# Minibinder substitutions against bacterial ribulose-6-phosphate epimerase

Target, bacterial ribulose-6-phosphate epimerase (possibly a single domain): MANFIIELSIHAEVLNGLAFRLIDKIHDAGLKAGVVLNPETPVSTIFPYIDLLDKVTIMTVDPGFAGQRFLESTLYKIQELRQLRVQNGYHYIIEMDGSSSRKTFKQIDVAGPDIYVIGRSGLFGLDDDIAKAWDICSRDYEEMTGKTMPIK

Starting 65-residue minibinder: SIKDAAEELARDILGEFIDLDDLDIDVLVISTDDPEPPFIASGYSLEDIELDGDQINVFITVSEV

Backbone model:
Amino acid sequence: MANFIIELSIHAEVLNGLAFRLIDKIHDAGLKAGVVLNPETPVSTIFPYIDLLDKVTIMTVDPGFAGQRFLESTLYKIQELRQLRVQNGYHYIIEMDGSSSRKTFKQIDVAGPDIYVIGRSGLFGLDDDIAKAWDICSRDYEEMTGKTMPIK
Amino acid sequence: SIKDAAEELARDILGEFIDLDDLDIDVLVISTDDPEPPFIASGYSLEDIELDGDQINVFITVSEV
């Protein structure tokens, strides 16, 4: 029998004035609660409710940029979240989303998120056959980071 | 479907607080034995893939339209 873990993440910019009530309702429904930070939104925005969060997602691209340009400055938020989690005993996992690919794997690995979200540029666009695309992606990751991709 | 049910749940929770016409809801469903897998492939639907794990993760992301 499959176990379901359901996680609801909301952009912090949508939560203006609503964060505590929404997080409480999400948890009352038996769900995990997360927040997504757009590139220009600092980690300090979530400080009032950061201890309640199960996940924080850092957007590393601005959807308004052509070609989804990777924004290196957002990686400092991942490092900040790692430090805060250790220092305060917070429980959130750290996810990144935006232009994960061969070109960015090394920088992202140094910043140290727990989860990579990978889309077209880093995976699906590499081959029409998903199994071959994963093989290429795994080799890209290993080549650029020196680490075996921790998949499955 | 799991994706349809997850979207409906998100709308039910959010609708009291936020105008749903201003929101975009995206659902990603992943079958895995690890609840926090290090890599997530966006754009897959488990409705199109055989489930091969004991745990199903449903990630619902809400953004402004």

The site had three parts. Binder strand 3 paired with the target backbone from Asn3 to His11. Binder strand 2 and its flanking loops paired with target Tyr116 and Ile118, near a hydrophobic patch that included Phe124, Tyr141, Met149 and Pro150. Binder helix 1 lay against target Leu8, Arg21, Leu22, Lys25 and Leu31.

All structures and binding effects here were predicted by models, and none was measured experimentally. Each candidate was built from and compared with the parent sequence, the best design up to that point.

## F39I

Binder Phe39, in strand 2, packed against target Tyr116, Ile118, Tyr141, Met149 and Pro150. The F39I candidate's predicted binding paralleled that of the parent sequence, which was kept. Ile39 left the patch, touched target Ile115 and formed backbone hydrogen bonds with Asp114 and Tyr116. The strand appeared to have changed register, perhaps offsetting the lost packing.

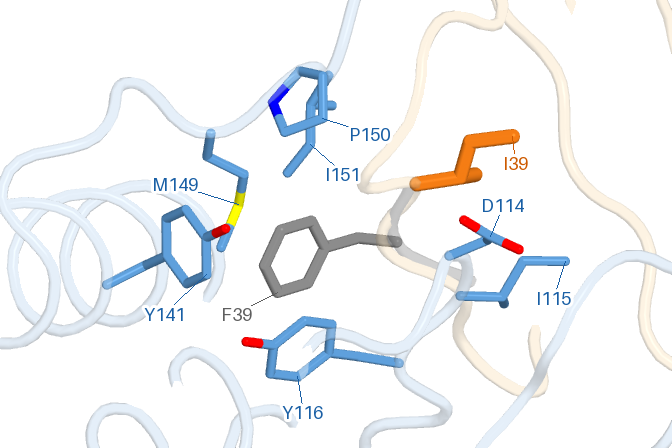
F39I near target Ile115, Tyr116 and Tyr141, with the old side chain gray, the new one orange and target residues blue. Here and below, any dashes link polar atoms that lie close in one sampled model; the description keeps to bonds found in a majority of the models.

## S42T

Binder Ser42, in the loop after strand 2, shared a backbone hydrogen bond with target Ile118. With S42T, the models suggested, binding would probably be improved, and the substitution was carried forward. Thr42 gave up that bond but packed against target Leu123, Phe124 and Trp134. Its extra methyl group may have suited this nonpolar surface.

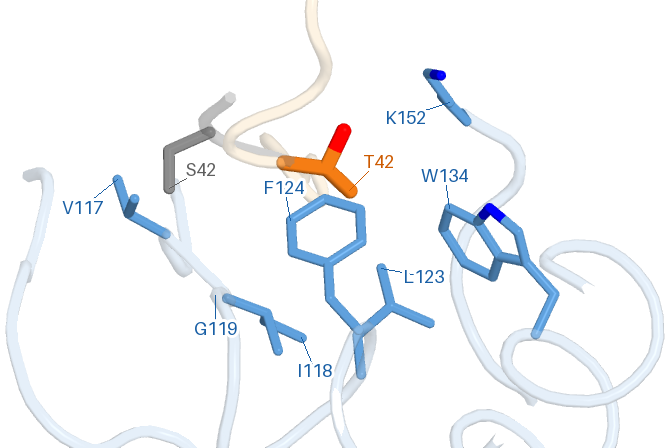
S42T near target Ile118, Leu123, Phe124 and Trp134.

## I18Y

Binder Ile18, just past helix 1, rested on target Leu22. I18Y was predicted to be favorable for binding and joined the parent sequence. Tyr18 packed against target Val14 and Leu18 and hydrogen-bonded to the Val14 backbone. A ring with a polar tip can cover hydrophobic side chains while reaching a backbone partner, which plausibly helped here.

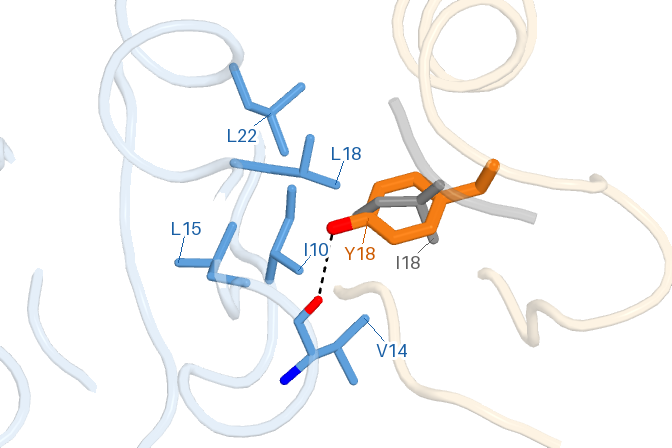
I18Y near target Val14, Leu18 and Leu22.

## V58K

Binder Val58, in the middle of strand 3, paired with the backbone of target Ile5 and Glu7 and packed on Ile6. V58K seemed to leave predicted affinity far lower, and it was dropped. The models could not place this binder reliably. A long, charged lysine was probably a poor substitute for a compact, strand-favoring valine against a hydrophobic neighbor.

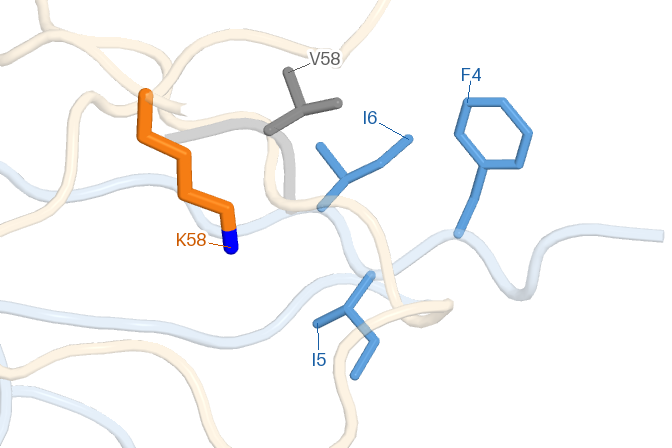
V58K overlaid on the parent sequence's pose, near target Phe4, Ile5 and Ile6.

## D4E, Y18I, T42S and F59L

Binder Asp4, in helix 1, had no stable target contact. Tyr18 held target Val14 and Leu18, Thr42 met Leu123, Phe124 and Trp134, and strand 3's Phe59 touched Ile115. In predicted binding, the advantage went to the parent sequence by a wide margin, so it stayed. No dependable pose emerged. Two earlier gains had been reversed, but the four substitutions could not be judged separately.

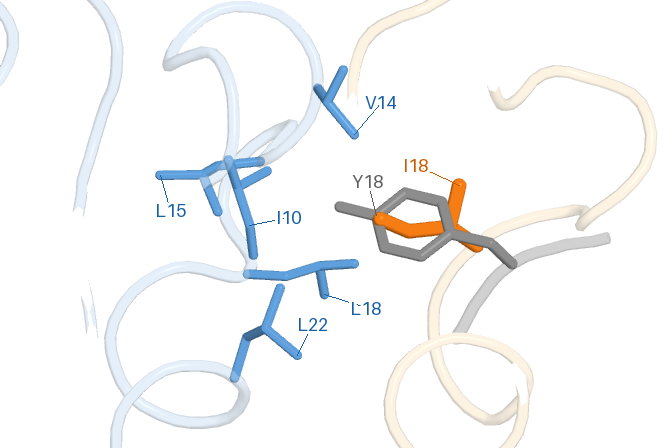
Y18I near target Ile10, Val14, Leu18 and Leu22.

## T42S, I49D and F59L

Binder Thr42 lay against target Leu123, Phe124 and Trp134, and Phe59 against Ile115, while loop residue Ile49 had no regular partner. With these substitutions the binder ended up binding better in the models, and all three were retained.

Ser42 recovered its backbone pairing with target Ile118 and added another hydrogen bond to that backbone. Leu59 packed on target Glu7, Asp49 made no lasting contact, and binder Phe39 regained target Tyr116 and Tyr141. Better seating around strand 2 may have helped, though no single substitution could be credited. Since serine and threonine had each featured in a gain, the preference at position 42 may have depended on context.

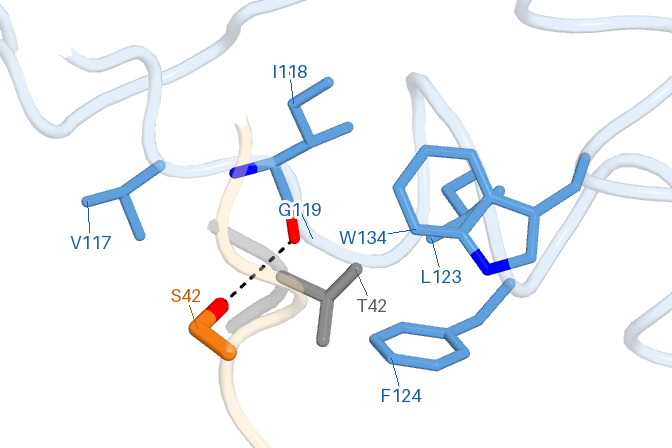
T42S near target Ile118, Leu123, Phe124 and Trp134.

## Y18I, L46V and I56T

Binder Tyr18 covered target Ile10, Val14 and Leu18, and loop residue Leu46 had no steady partner. Ile56, in strand 3, packed on target Ala2 and Phe4 and paired with Asn3 and Ile5. This candidate greatly underperformed the parent sequence in predicted binding and was set aside.

The binder adopted a different pose. Ile18 only grazed target Leu22, Val46 met Met59, Pro63 and Asp97, and Thr56 hydrogen-bonded with His11. Changing two anchoring side chains together may have unseated the original arrangement.

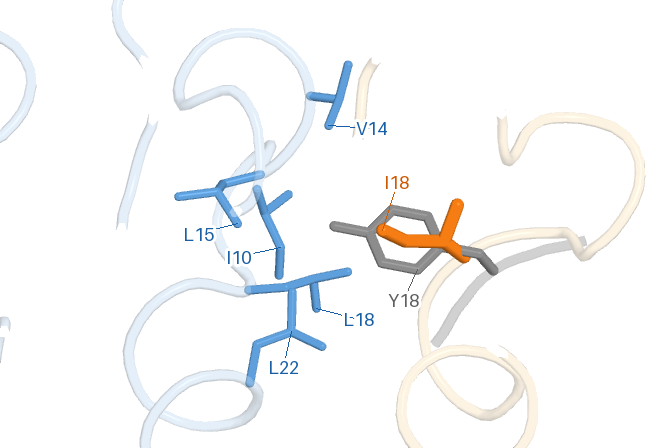
Y18I beside target Val14, Leu18 and Leu22.

## S45D, N57R and E64R

Binder loop residue Ser45 had no consistent contact. In strand 3, Asn57 brushed target Ile5 and Glu64 packed on Val14. With these substitutions, predicted binding would probably be little changed, so the parent sequence stood. Arg57 formed a salt bridge with target Glu7, Arg64 hydrogen-bonded to the Glu13 backbone, and Asp45 stayed unengaged. The new polar contacts may have competed with water and so added little.

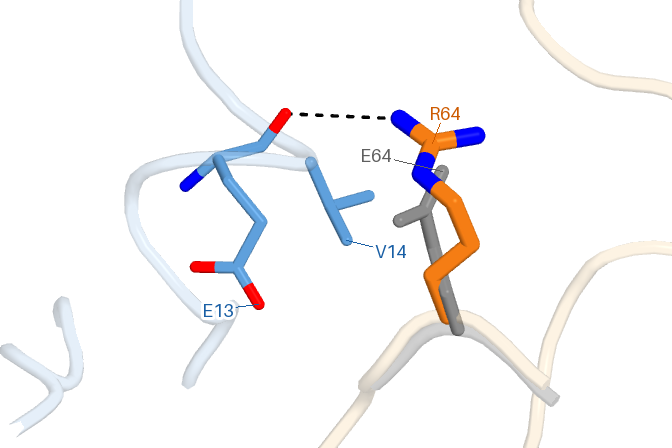
E64R near target Glu13 and Val14.

## Y18I

Binder Tyr18 packed on target Ile10, Val14 and Leu18 and hydrogen-bonded to the Val14 backbone. On its own, Y18I was computed to be strongly unfavorable for binding and was not kept. Ile18 held no stable contact, the pose shifted, and binder Pro38 and Phe39 lost their hold on target Tyr116. In this background, the tyrosine apparently helped position even distant parts of the binder.

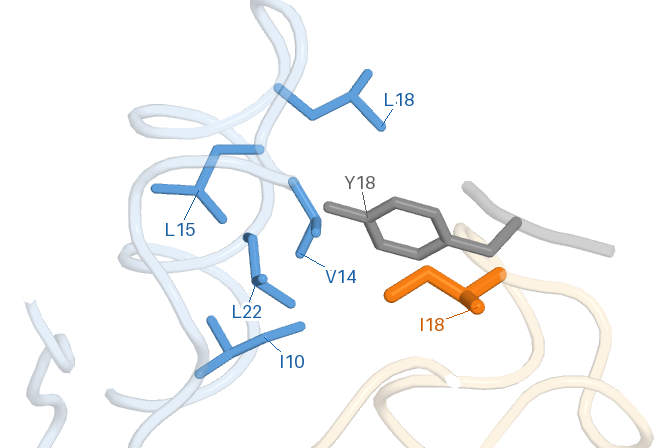
Y18I with target Ile10, Val14, Leu18 and Leu22.

## F39L

Binder Phe39 sat among target Tyr116, Trp134, Tyr141, Met149 and Pro150. It seemed that F39L left modelled affinity lower, and phenylalanine was retained. The pose shifted, with Leu39 touching target Ile115 and pairing with Asp114 and Tyr116, much as Ile39 had. Branched side chains may have fitted the patch poorly, but the contacts did not explain why only leucine carried a penalty, though the parent sequences differed.

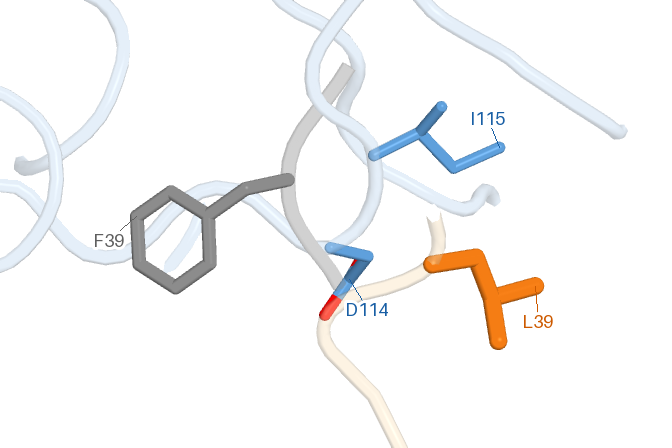
F39L near target Asp114 and Ile115, with the parent sequence overlaid on the candidate's pose.

## F17Y, P38K, L46V and E64R

Binder Phe17, in helix 1, packed on target Leu18, Arg21, Leu22 and Lys25. Pro38, just before strand 2, paired with target Tyr116 and touched Pro150. Leu46 had no steady partner, and Glu64 touched target Val14. The predicted advantage in binding went to the candidate, which became the parent sequence.

Tyr17 kept the old contacts except target Lys25, which gained a hydrogen bond with binder Ile13. Lys38 added packing on target Tyr116, plausibly through its long aliphatic stem. Val46 stayed unengaged, and Arg64 only skimmed target Val14. Positions 17 and 38 were the likelier contributors, but neither was changed alone.

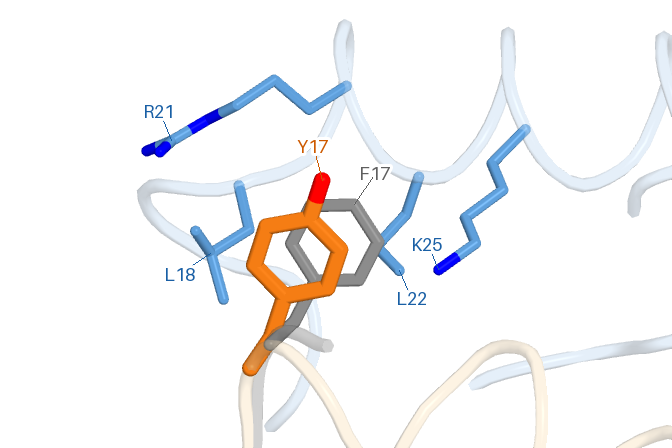
F17Y near target Leu18, Arg21, Leu22 and Lys25.

## Y18I, K38P and N57Y

Binder Tyr18 held target Val14, Leu18 and Leu22, Lys38 lay on Tyr116 and Pro150, and Asn57 grazed Ile5. The binder ended up with predicted binding about as good as before, and the parent sequence remained.

Ile18 touched only target Leu18, Pro38 lost the Tyr116 packing, and Tyr57 packed on Ile5. Binder Leu14 and Leu23 picked up target Leu22 and Val14, respectively. These contacts, or the neighboring binder Tyr17, may have made up for Tyr18, whose loss was tolerated in this setting.

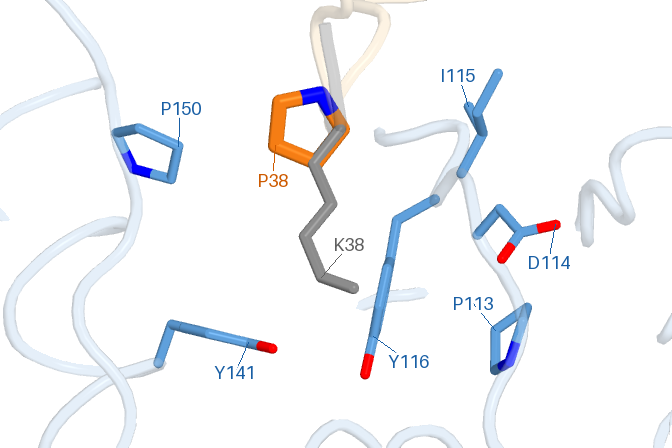
K38P near target Ile115, Tyr116 and Pro150.

## I40V

Binder Ile40, in strand 2, packed on target Ile115 and paired with Tyr116 and Ile118. The I40V candidate matched the parent sequence in predicted binding and was not adopted. Val40 preserved those contacts and also touched target Val117. Both side chains are hydrophobic and beta-branched, which probably made them interchangeable in this strand.

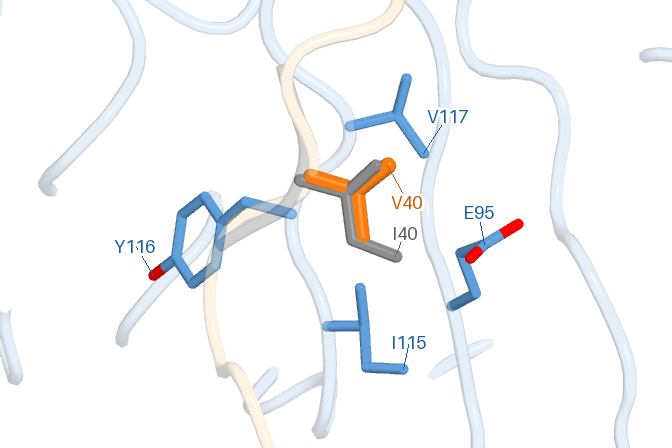
I40V near target Ile115, Tyr116 and Val117.

## L9F, Y18W, A41Q and I60W

Binder Leu9, in helix 1, touched target Leu31, and Tyr18 held Val14, Leu18 and Leu22. Strand 2's Ala41 met target Phe124, while strand 3's Ile60 packed on Leu8 and paired with Glu7 and Ser9. The models indicated that these substitutions would severely compromise binding, and none was kept. No reliable placement was found. All four enlarged an interface side chain, so crowding was a plausible cause, although its source was unresolved.

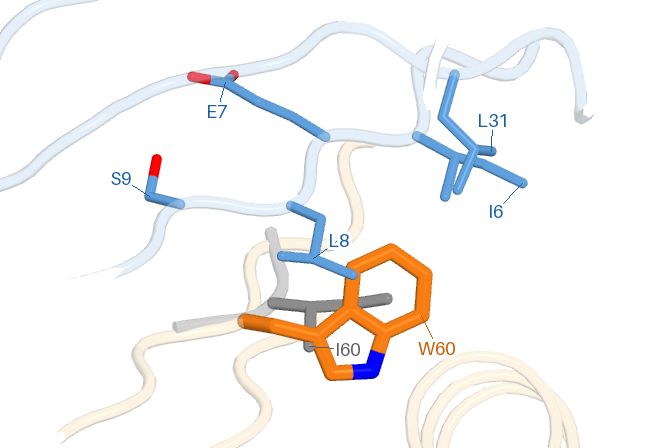
I60W near target Ile6, Leu8 and Leu31.

## I60Y

Binder Ile60 rested on target Leu8, between backbone bonds to Glu7 and Ser9. I60Y was predicted to be unfavorable for binding and was discarded. Tyr60 kept those contacts and added target Ile6, but binder Ile13 lost both target Leu8 and Lys25. The ring may have pushed helix 1 aside, trading a local contact for losses nearby.

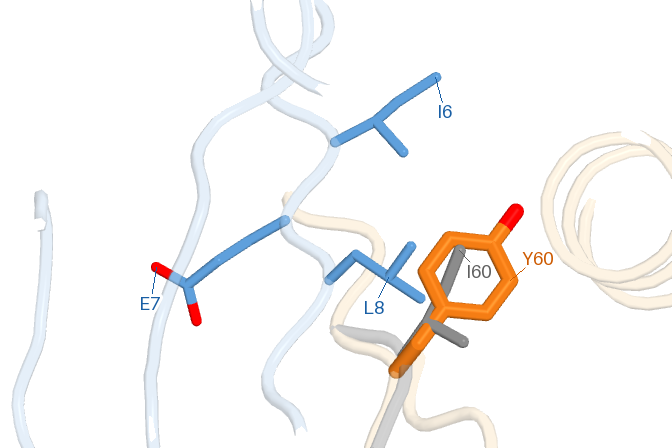
I60Y near target Ile6, Glu7 and Leu8.

## K38P, Q55N, I56T and S63K

Binder Lys38 packed on target Tyr116 and Pro150. Along strand 3, Gln55 touched target Ile5, Ile56 lay on Ala2 and Phe4, and Ser63 met His11. Together the substitutions appeared to leave computed affinity lower, so the parent sequence stayed.

Pro38 lost the packing on target Tyr116, while Lys63 kept His11. Asn55 disengaged, Thr56 lost target Ala2, and neither it nor binder Asp54 paired with target Asn3 any longer. Fraying at this end of strand 3 was a likely explanation.

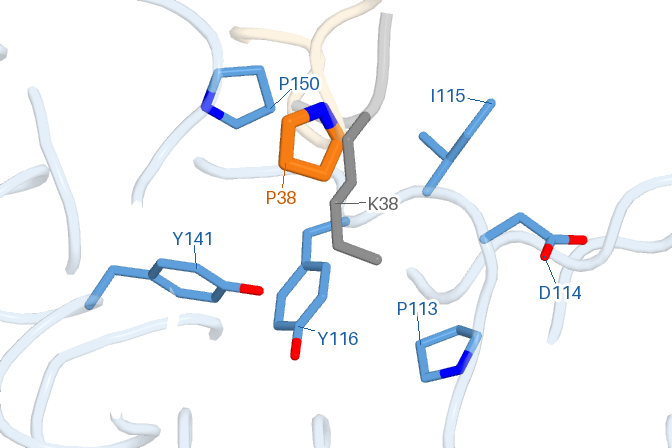
K38P beside target Tyr116, Tyr141 and Pro150.

## Y18I, D22E, K38P and N57Y

Binder Tyr18 covered target Val14, Leu18 and Leu22, Lys38 touched Tyr116 and Pro150, and Asn57 brushed Ile5. Loop residue Asp22 had no regular partner. Predicted binding was a tie with the parent sequence, which was kept. Ile18 again touched only target Leu18, Pro38 lost the Tyr116 packing, and Tyr57 packed on Ile5. Glu22 made no stable contact, and the resemblance to the earlier candidate lacking D22E suggested that this substitution mattered little.

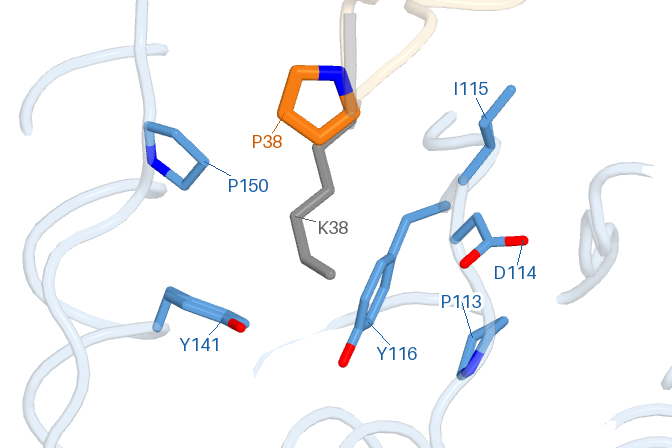
K38P with target Asp114, Tyr116 and Pro150.

## F39M

Binder Phe39 nestled among target Tyr116, Ile118, Trp134, Tyr141, Met149 and Pro150. With F39M, the binder was predicted to bind about as well as before, and phenylalanine stayed. Met39 retained all these partners and reached target Lys152. Its flexible, unbranched chain probably followed the contours of the patch, so a ring did not seem essential.

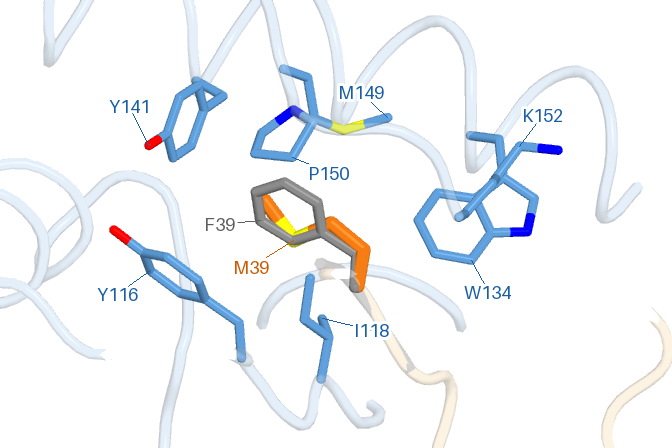
F39M near target Tyr116, Trp134, Tyr141 and Met149.

## Y18W, A41E and I56V

Binder Tyr18 held target Val14, Leu18 and Leu22, Ala41 touched Phe124, and Ile56 lay on Ala2 and Phe4. The candidate's expected binding paralleled that of the parent sequence, which was left unchanged.

Trp18 kept target Leu18 and Val14, including the hydrogen bond to the Val14 backbone. Glu41 hydrogen-bonded to target Trp134 and formed a salt bridge with Lys152. Val56 lost target Ala2 but preserved the strand pairing. The cost of placing a charge against a hydrophobic surface may have cancelled the new bonds.

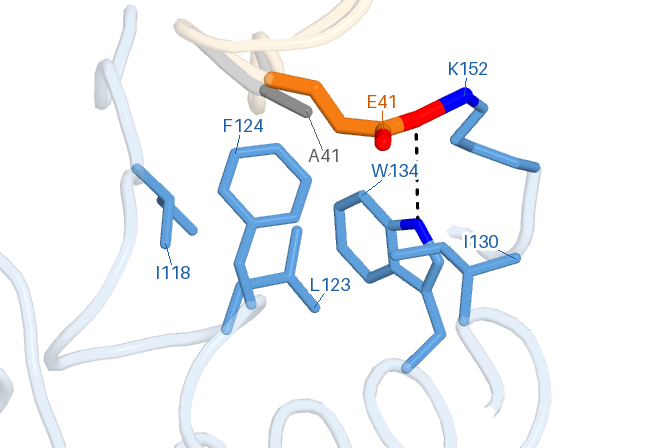
A41E near target Phe124, Trp134 and Lys152.

## The resulting design

The best design overall came from the F17Y, P38K, L46V and E64R candidate. It also carried I18Y, I49D and F59L, with position 42 back at serine. Its modelled interface was confident, and its predicted binding was far better than the starting design's.

Final sequence: SIKDAAEELARDILGEYYDLDDLDIDVLVISTDDPEPKFIASGYSVEDDELDGDQINVLITVSRV

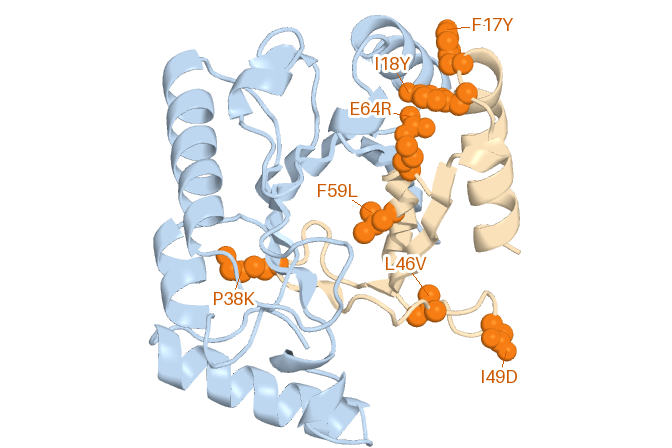
The whole final complex, with the target pale blue, the binder pale orange and side chains that differ from the start as orange spheres.

## What the target wanted

The predictions favored intact backbone pairing along both strands: binder positions 54 to 62 with target Asn3 to His11, and positions 38 to 42 with target Tyr116 and Ile118. Compact, beta-branched hydrophobic residues suited binder positions 40, 56, 58 and 60. Position 39 took phenylalanine or methionine to fill the patch around target Tyr141, and position 42 took serine or threonine, depending on context.

Near helix 1, the models favored an aromatic hydrogen-bond donor at binder position 18 to reach target Val14, although isoleucine was tolerated in some combinations. Binder Tyr17 and Lys38 belonged to a favorable set without being individually established.

The predictions argued against lysine at binder position 58, bulky rings at 60, leucine at 39 and, less certainly, threonine at 56. Candidates that added salt bridges brought no net predicted gain, so preserving the strand pairing and close hydrophobic fit appeared to matter more.